# Mutating a nanobody against CheD 2

The target was the probable chemoreceptor glutamine deamidase CheD 2 of Syntrophus aciditrophicus.

Target sequence: MNSKAIKPSCEYFLLPGYIFMSPEPYLISTVVGSSVAVALWDADSKLGGMLSFLYPFRESSAESTAIYGNVAITYMVRMFREEGAKKKNLRSQIFGGAESDCCEADQIAHENVKTARSVLKKHGIKVISEDVGGRLGRKIVYNTFQNEALIYKVNTLRNSDWYPYDGQGRQA

Starting nanobody, numbered sequentially along the chain: QVQLQESGGGLVQAGGSLRLSCTTSGFTFSSYAFSWFRQAPGEEREFVGAISWSGGRTDYADSVKGRFTISRDNAKNTFYLQMNSLKTEDTAVYYCAAKTRFVYTSSGTTYTEYDYWGQGTQVTVSS

Predicted starting complex, target first:
């Protein structure tokens, strides 16, 4: 491991259906089961962020929420571009999509991963890493400055693993 | 310790100009977007304008478009509000604010709080 890596002092706990981005170095923590998290990173400026979505696709313009993969990814790309990032310099990583014993949950997990790949490809954004599928949930800690993720595979996700705070987001 | 310090406020005649400065320390200036807000007595704080962390995008309230210009100087850790063609309605305490966290919520609204605020500088426009 490179001993010169910057250790971010700022932390953000990413809830399902949220998108977080900052030019400051952050450790972004999240938990995914059948859901999918996508890290996005601008190699030029070190602008980094992460989103988490629960369901693959929404066509309705009446409800534009980041709980749907196509909406979340498209909006995060817009957020990066509004801050000056160029699509050709963006790198992405996909996490999650764990399969379960329930047939419906397996289909959602698969469709979530498929949606993430499809939408990122549609935007011309490189996917440089995937850690998807399998039967284990994931706890993820993403370092935005170094574009590095630590992934802990778990058999069971507790409520505290989903909401590491008291259910309230904390701003710095 | 983080500091945002406004300066350049004062008394000016209608039609005149002022330039406000917000000098910062204690954080990486180039990683922050900055905004100006103002508050007249008895009123809520209102947005005046903003500049992105890269400097490539600015945004202004309709009431000040064409009269006010925001800029930043990363070498001096300072951002500015140039106010031209001032009106008596521009009388207020002006605050600078800085943010680096950009959040989009599941409800489709942006939940964005500014990380730091200055103490404000008074601008008074006399007729």
């Amino acid at each position: 491991m490179n001993s010169k890596a910057i250790k971010p002092s700022c932390e953000y706990f990413l809830l399902p259906g949220y998108i977080f981005m900052s030019p400051e170095p952050y450790l972004i923590s999240t938990v995914v089961g059948s859901s999918v998290a996508v890290a996005l990173w601008d190699a030029d400026s070190k602008l980094g962020g992460m989103l988490s979505f629960l369901y693959p696709f929404r066509e309705s313009s009446a409800e534009s929420t980041a709980i749907y993969g196509n909406v979340a990814i498209t909006y995060m790309v817009r957020m990066f571009r509004e801050e000056g990032a160029k699509k050709k310099n963006l790198r992405s990583q996909i996490f999650g999509g764990a399969e379960s014993d329930c047939c419906e949950a397996d289909q959602i997990a698969h469709e979530n991963v498929k949606t993430a790949r499809s939408v990122l490809k549609k935007h011309g954004i490189k996917v440089i890493s995937e850690d998807v599928g399998g039967r284990l949930g994931r706890k993820i800690v993403y370092n935005t400055f170094q574009n590095e993720a630590l992934i802990y595979k778990v058999n069971t996700l507790r409520n505290s693993d989903w909401y590491p705070y008291d259910g309230q987001g904390r701003q710095a | 310790q983080v500091q945002l310090q406004e300066s350049g406020g004062g008394l000016v005649q209608a039609g005149g100009s002022l330039r406000l400065s917000c000098t910062t320390s204690g954080f990486t200036f180039s990683s922050y977007a900055f905004s100006w807000f103002r508050q007249a007595p008895g009123e809520e704080r209102e947005f005046v304008g903003a500049i992105s962390w890269s400097g490539g995008r600015t945004d202004y309230a309709d009431s000040v478009k064409g009269r006010f210009t925001i800029s930043r100087d990363n070498a001096k850790n300072t951002f500015y509000l140039q106010m031209n063609s001032l009106k008596t309605e521009d009388t207020a305490v002006y605050y600078c604010a800085a943010k680096t966290r950009f959040v989009y919520t599941s409800s489709g609204t942006t939940y964005t709080e500014y990380d730091y605020w200055g103490q404000g500088t008074q601008v008074t426009v006399s007729s």

Nothing was measured in a laboratory: every structure was predicted, and each effect was judged by how a model rated the interface.

1. The first candidate carried Thr28His and Ser31Phe, both in the binder's CDR1 loop, and by the model it was far more likely to bind than the starting nanobody. Ser31 had rested against target Glu24, whereas Phe31 lay across target Pro23, Glu24 and Pro25. Proline rings offer an aromatic side chain a good nonpolar surface. Thr28 had grazed target Glu24, and His28 found no lasting partner. The contacts therefore pointed to Phe31, although this candidate did not separate the two mutations. The pair became the running best.

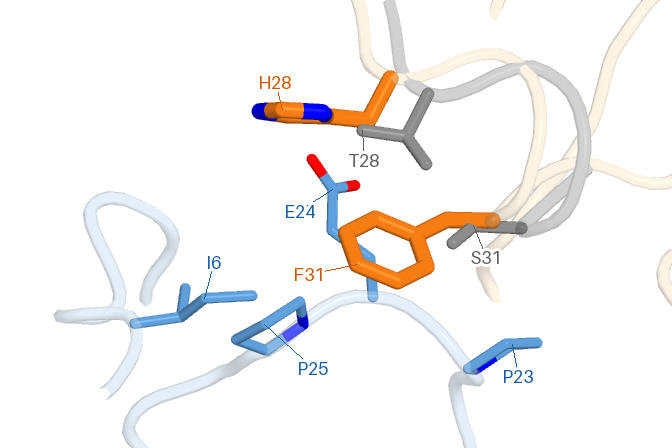
Ser31Phe and Thr28His are shown with target Ile6, Pro23, Glu24 and Pro25, with old side chains in gray, new ones in orange and target residues in blue. Here and below, any dashes link polar atoms that lie close in one sampled model; the text follows the consensus of the predictions, so the two can differ.

2. Trp53Ser, in CDR2, left the nanobody about as likely to bind, by the model. The tryptophan had touched target Pro23, Ser45 and Glu83, while serine reached only Pro23. New contacts elsewhere, including binder Phe31 against target Phe145 and binder Ser52 against target Glu83, may have made up for the missing ring. The running best kept Trp53.

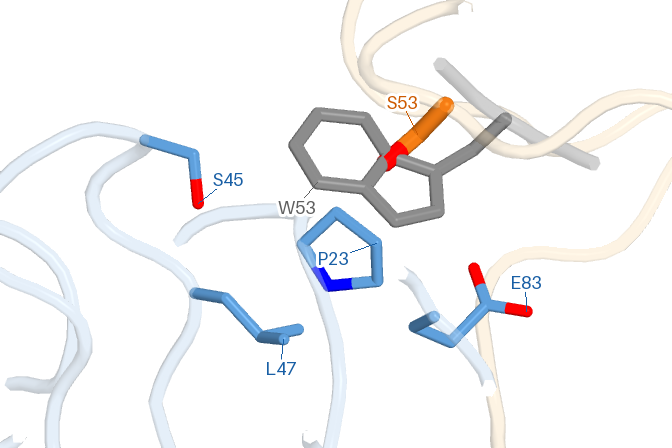
Trp53Ser is shown with target Pro23, Ser45, Leu47 and Glu83.

3. With Phe31Lys and Ser52Thr, the model found binding less likely. Lys31 touched target Pro23 and hydrogen bonded to its backbone, but no longer covered Glu24 or Pro25. In CDR2, Thr52 only brushed target Glu82 and Glu83, much as serine had brushed Glu83, and binder Trp53 came away from target Pro23 and Ser45. Poorer packing around the prolines was a plausible cause, though either mutation could have contributed. The candidate was dropped.

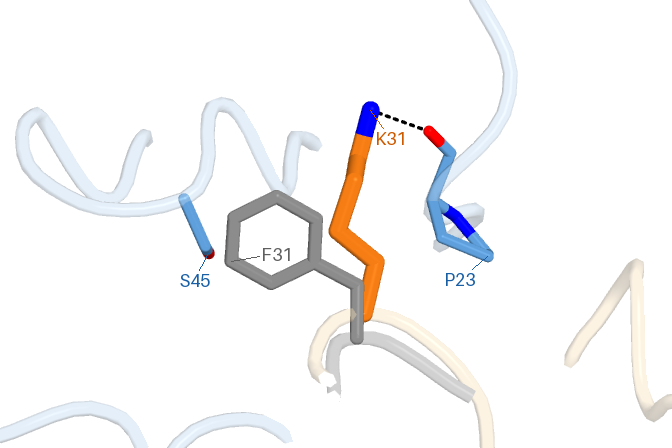
Phe31Lys is shown with target Pro23 and Ser45, with the earlier binder superimposed on the new pose.

4. The framework mutation Gly49Ser made no appreciable difference to the modelled likelihood of binding. Neither residue held any contact with the target. Binder Arg101 came to lie against target Arg170, adding some packing but also bringing positive charges together. The running best was unchanged.

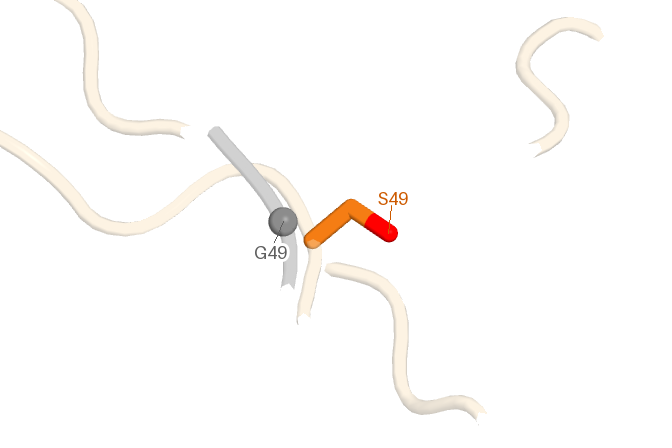
Gly49Ser is shown, with no target residue near enough to draw.

5. Thr23Ala, Ala50Phe and Ser52Thr together gave a candidate that was more likely to bind, according to the model. Binder position 23, in the framework, stayed out of the interface. In CDR2, Phe50 just reached target Glu83, which alanine had not, and Thr52 skimmed target Glu82 as well as Glu83. Such faint contacts did not explain the gain or single out a mutation. All three passed into the new running best.

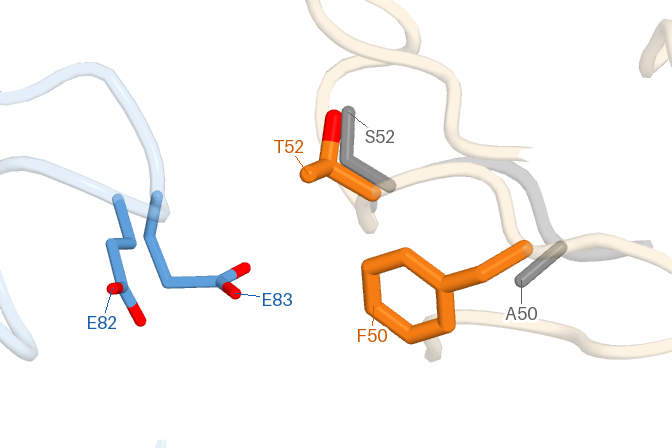
Ser52Thr and Ala50Phe are shown with target Glu82 and Glu83.

6. Phe31Lys on its own made binding far less likely, by the model. Lysine still lay against target Pro23 and Glu24 but gave up Pro25. Binder Tyr32 lost its hydrogen bond to target Glu24, although binder His28 gained one, and in CDR3, Arg101 and Phe102 left target Tyr26 and Pro23, respectively. A positive charge might seem a natural match for a glutamate, yet this target loop apparently preferred a flat ring across its prolines. Phe31 stayed.

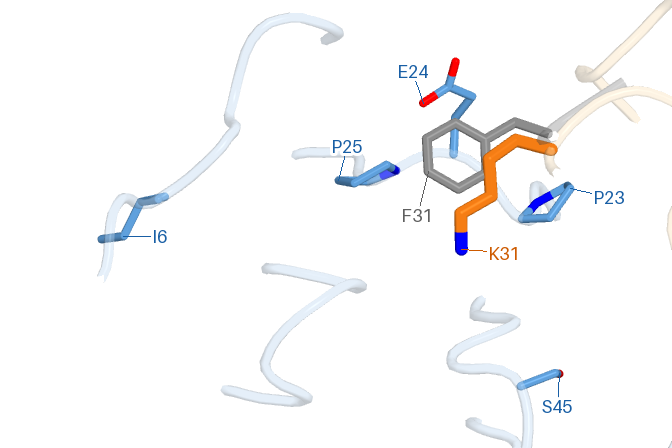
Phe31Lys is shown with target Ile6, Pro23, Glu24, Pro25 and Ser45.

7. The reversion His28Thr, combined with framework Phe79Val, was predicted to be neither more nor less likely to bind. Thr28 settled against target Ile6, where histidine had made no stable contact, and binder position 79 remained off the interface. His28 thus appeared dispensable, which supported Phe31 as the likelier source of the gain in candidate 1. Neither mutation was adopted.

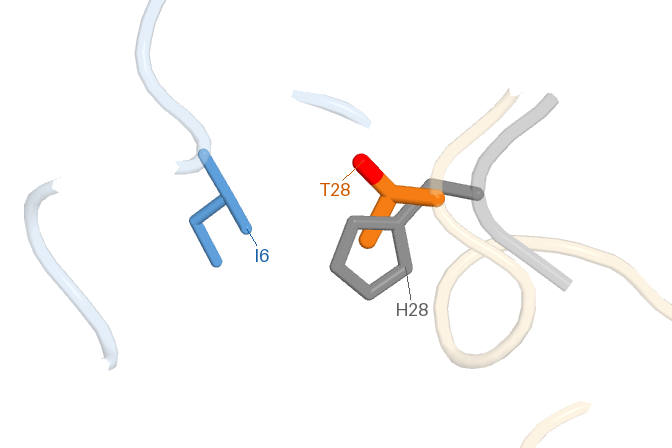
His28Thr is shown with target Ile6.

8. A candidate bearing Phe31Lys, Ala75Ser and Ser106Gly was less likely to bind, by the model. Lys31 hydrogen bonded to the backbone of target Pro23, but the contact with target Pro25 disappeared again, as did the bond from binder Tyr32 to target Glu24. Framework position 75 had no target partner before or after. In CDR3, Ser106 had leaned on target Thr65, whereas glycine only grazed Ser64, Thr65 and Ala66. The setback was milder than with Phe31Lys alone, for reasons the contacts left unclear. The running best stood.

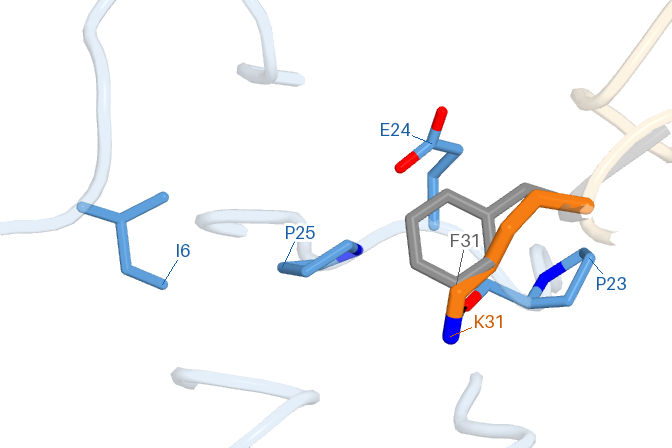
Phe31Lys is shown with target Ile6, Pro23, Glu24 and Pro25.

9. Gln1Ala, Ala33Ile and Ser106Gly left the nanobody far less likely to bind in the model, which could not place it on the target with confidence. No new contacts could therefore be trusted. Of the replaced residues, only Ser106 had steadily touched the target, at Thr65. A bulky isoleucine in CDR1 might have disturbed the neighboring binder loops, but this was conjecture. None of the mutations was kept.

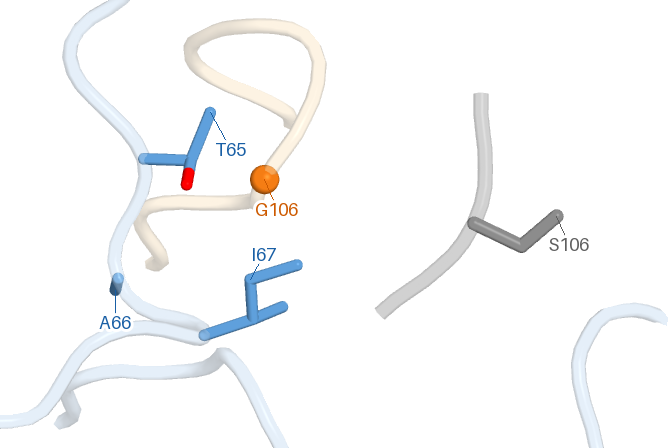
Ser106Gly is shown with target Thr65, Ala66 and Ile67, with the earlier binder superimposed on the new pose.

10. Thr52Arg, in CDR2, made binding slightly more likely, by the model. Threonine had scarcely reached Glu82 and Glu83 on a target helix. Arginine packed against both, formed a salt bridge with Glu83 and hydrogen bonded to the backbone of Glu82, as suits a long, positive side chain facing an acidic patch. Binder Trp53 also gained a hydrogen bond to target Glu83, but binder Arg57 lost its salt bridge there, which may explain why the benefit was small. This candidate became the running best.

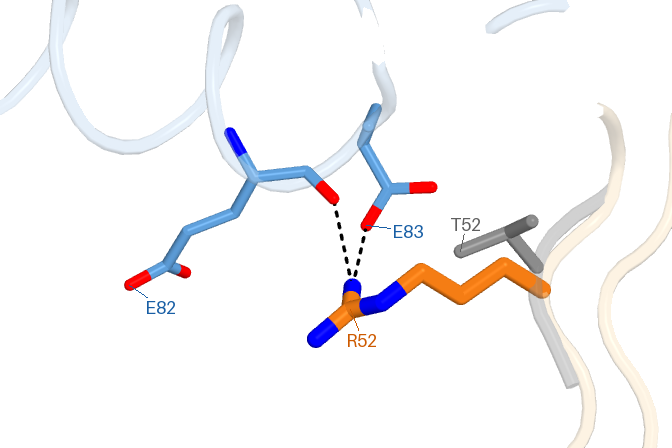
Thr52Arg is shown with target Glu82 and Glu83.

11. After Tyr104Met, in CDR3, the model rated the nanobody less likely to bind. Methionine preserved the main-chain hydrogen bond with target Ile19 and the packing against target Ile19, Ala66 and Tyr75, but lacked tyrosine's hydrogen bond to target Ser64. Elsewhere, binder Arg52 stopped packing against target Glu82, and binder Trp53 lost its bond to target Glu83. The site seemed to reward a ring with a polar tip over nonpolar bulk alone. Tyr104 was retained.

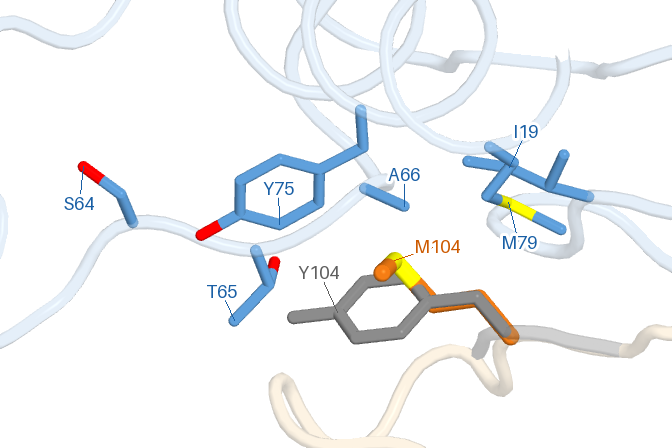
Tyr104Met is shown with target Ile19, Ser64, Thr65, Ala66, Tyr75 and Met79.

12. Pairing Phe31Lys with Ser106Gly gave a candidate about as likely to bind as the running best, by the model. Lys31 again missed target Pro25, and Gly106 traded serine's packing on target Thr65 for glancing contacts. Binder His28 replaced Tyr32 as the hydrogen-bond partner of target Glu24. Binder Arg52 exchanged its packing and backbone bond at target Glu82 for a salt bridge, which may have offset the losses. The pair was not carried forward.

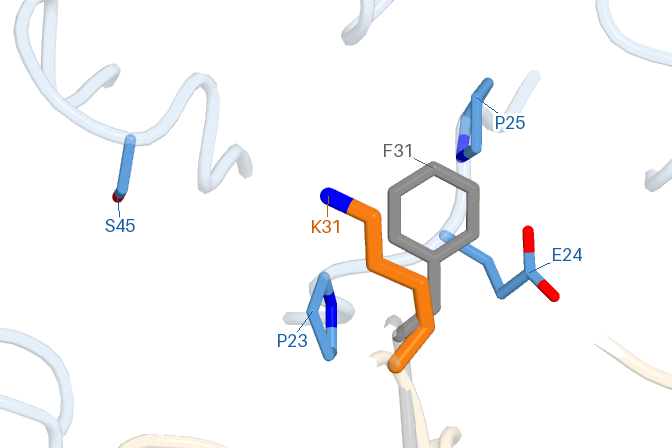
Phe31Lys is shown with target Pro23, Glu24, Pro25 and Ser45.

13. Phe31Lys with the framework mutations Ala75Ser and Val93Thr lowered the modelled likelihood of binding. Neither framework position engaged the target, and Lys31 covered target Pro23 and Glu24 without Pro25. New hydrogen bonds from binder His28 to target Glu24 and from binder Ser54 to the backbone of target Glu83 apparently did not compensate. The running best remained in place.

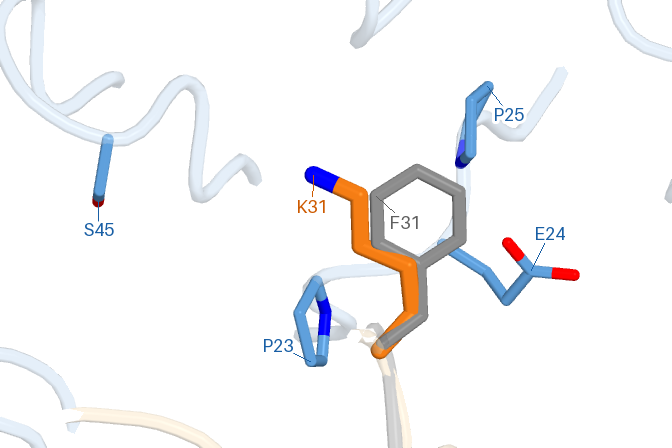
Phe31Lys appears beside target Pro23, Glu24, Pro25 and Ser45.

14. Phe31Lys alone, now in the presence of Arg52, was less likely to bind, by the model. The contact with target Pro25 and the bond from binder Tyr32 to target Glu24 were lost once more, and binder Trp53 and Phe102 left target Ser45 and Glu83, respectively. Candidate 12 differed only by Ser106Gly, so glycine seemed to cushion the cost of lysine, consistent with candidate 8. The mutation was rejected.

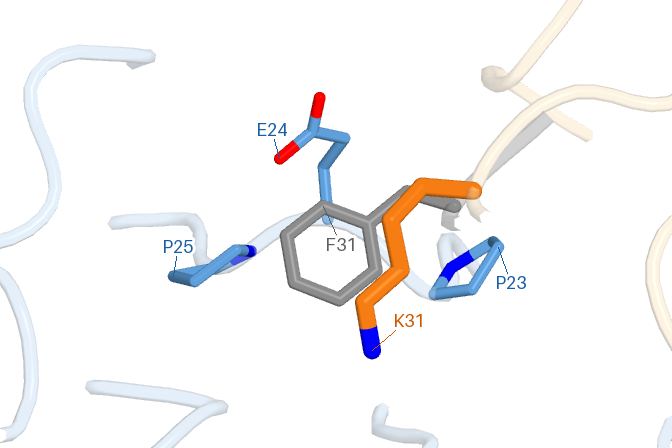
Phe31Lys is shown with target Pro23, Glu24 and Pro25.

The best design overall was candidate 10, which carried Thr23Ala, Thr28His, Ser31Phe, Ala50Phe and Ser52Arg relative to the start. By the model it was far more likely to bind than the starting nanobody, and its interface was predicted with confidence.

Final sequence: QVQLQESGGGLVQAGGSLRLSCATSGFHFSFYAFSWFRQAPGEEREFVGFIRWSGGRTDYADSVKGRFTISRDNAKNTFYLQMNSLKTEDTAVYYCAAKTRFVYTSSGTTYTEYDYWGQGTQVTVSS

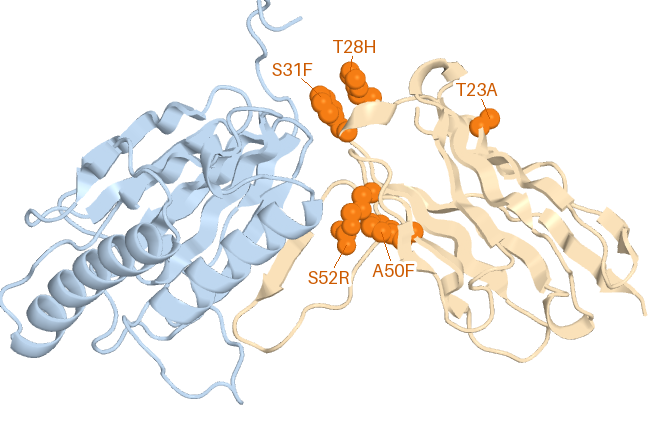
The whole final complex is shown with the target in pale blue, the binder in pale orange and the side chains that differ from the start as orange spheres.

Against this target, the predictions favored a binder whose CDR3, from Thr100 to Ser106, ran along the target strand spanning Tyr18 to Ser22. Binder Phe102 and Tyr104 made main-chain hydrogen bonds with target Met21 and Ile19, while Arg101, Val103 and Thr105 packed against the target's aromatic residues. Most of this segment went untested, but at position 104 tyrosine, with its ring and hydroxyl, was preferred to methionine.

Beyond CDR3, the predictions favored an aromatic ring at binder position 31, spanning target Pro23 to Pro25, and, more modestly, a long, positive side chain at position 52, facing target Glu82 and Glu83. Binder position 53 tolerated serine despite tryptophan's broad contacts. The main thing to avoid was lysine at position 31, which never improved on phenylalanine and matched it only alongside Arg52 and Gly106. The combination of Gln1Ala, Ala33Ile and Ser106Gly was also strongly disfavored.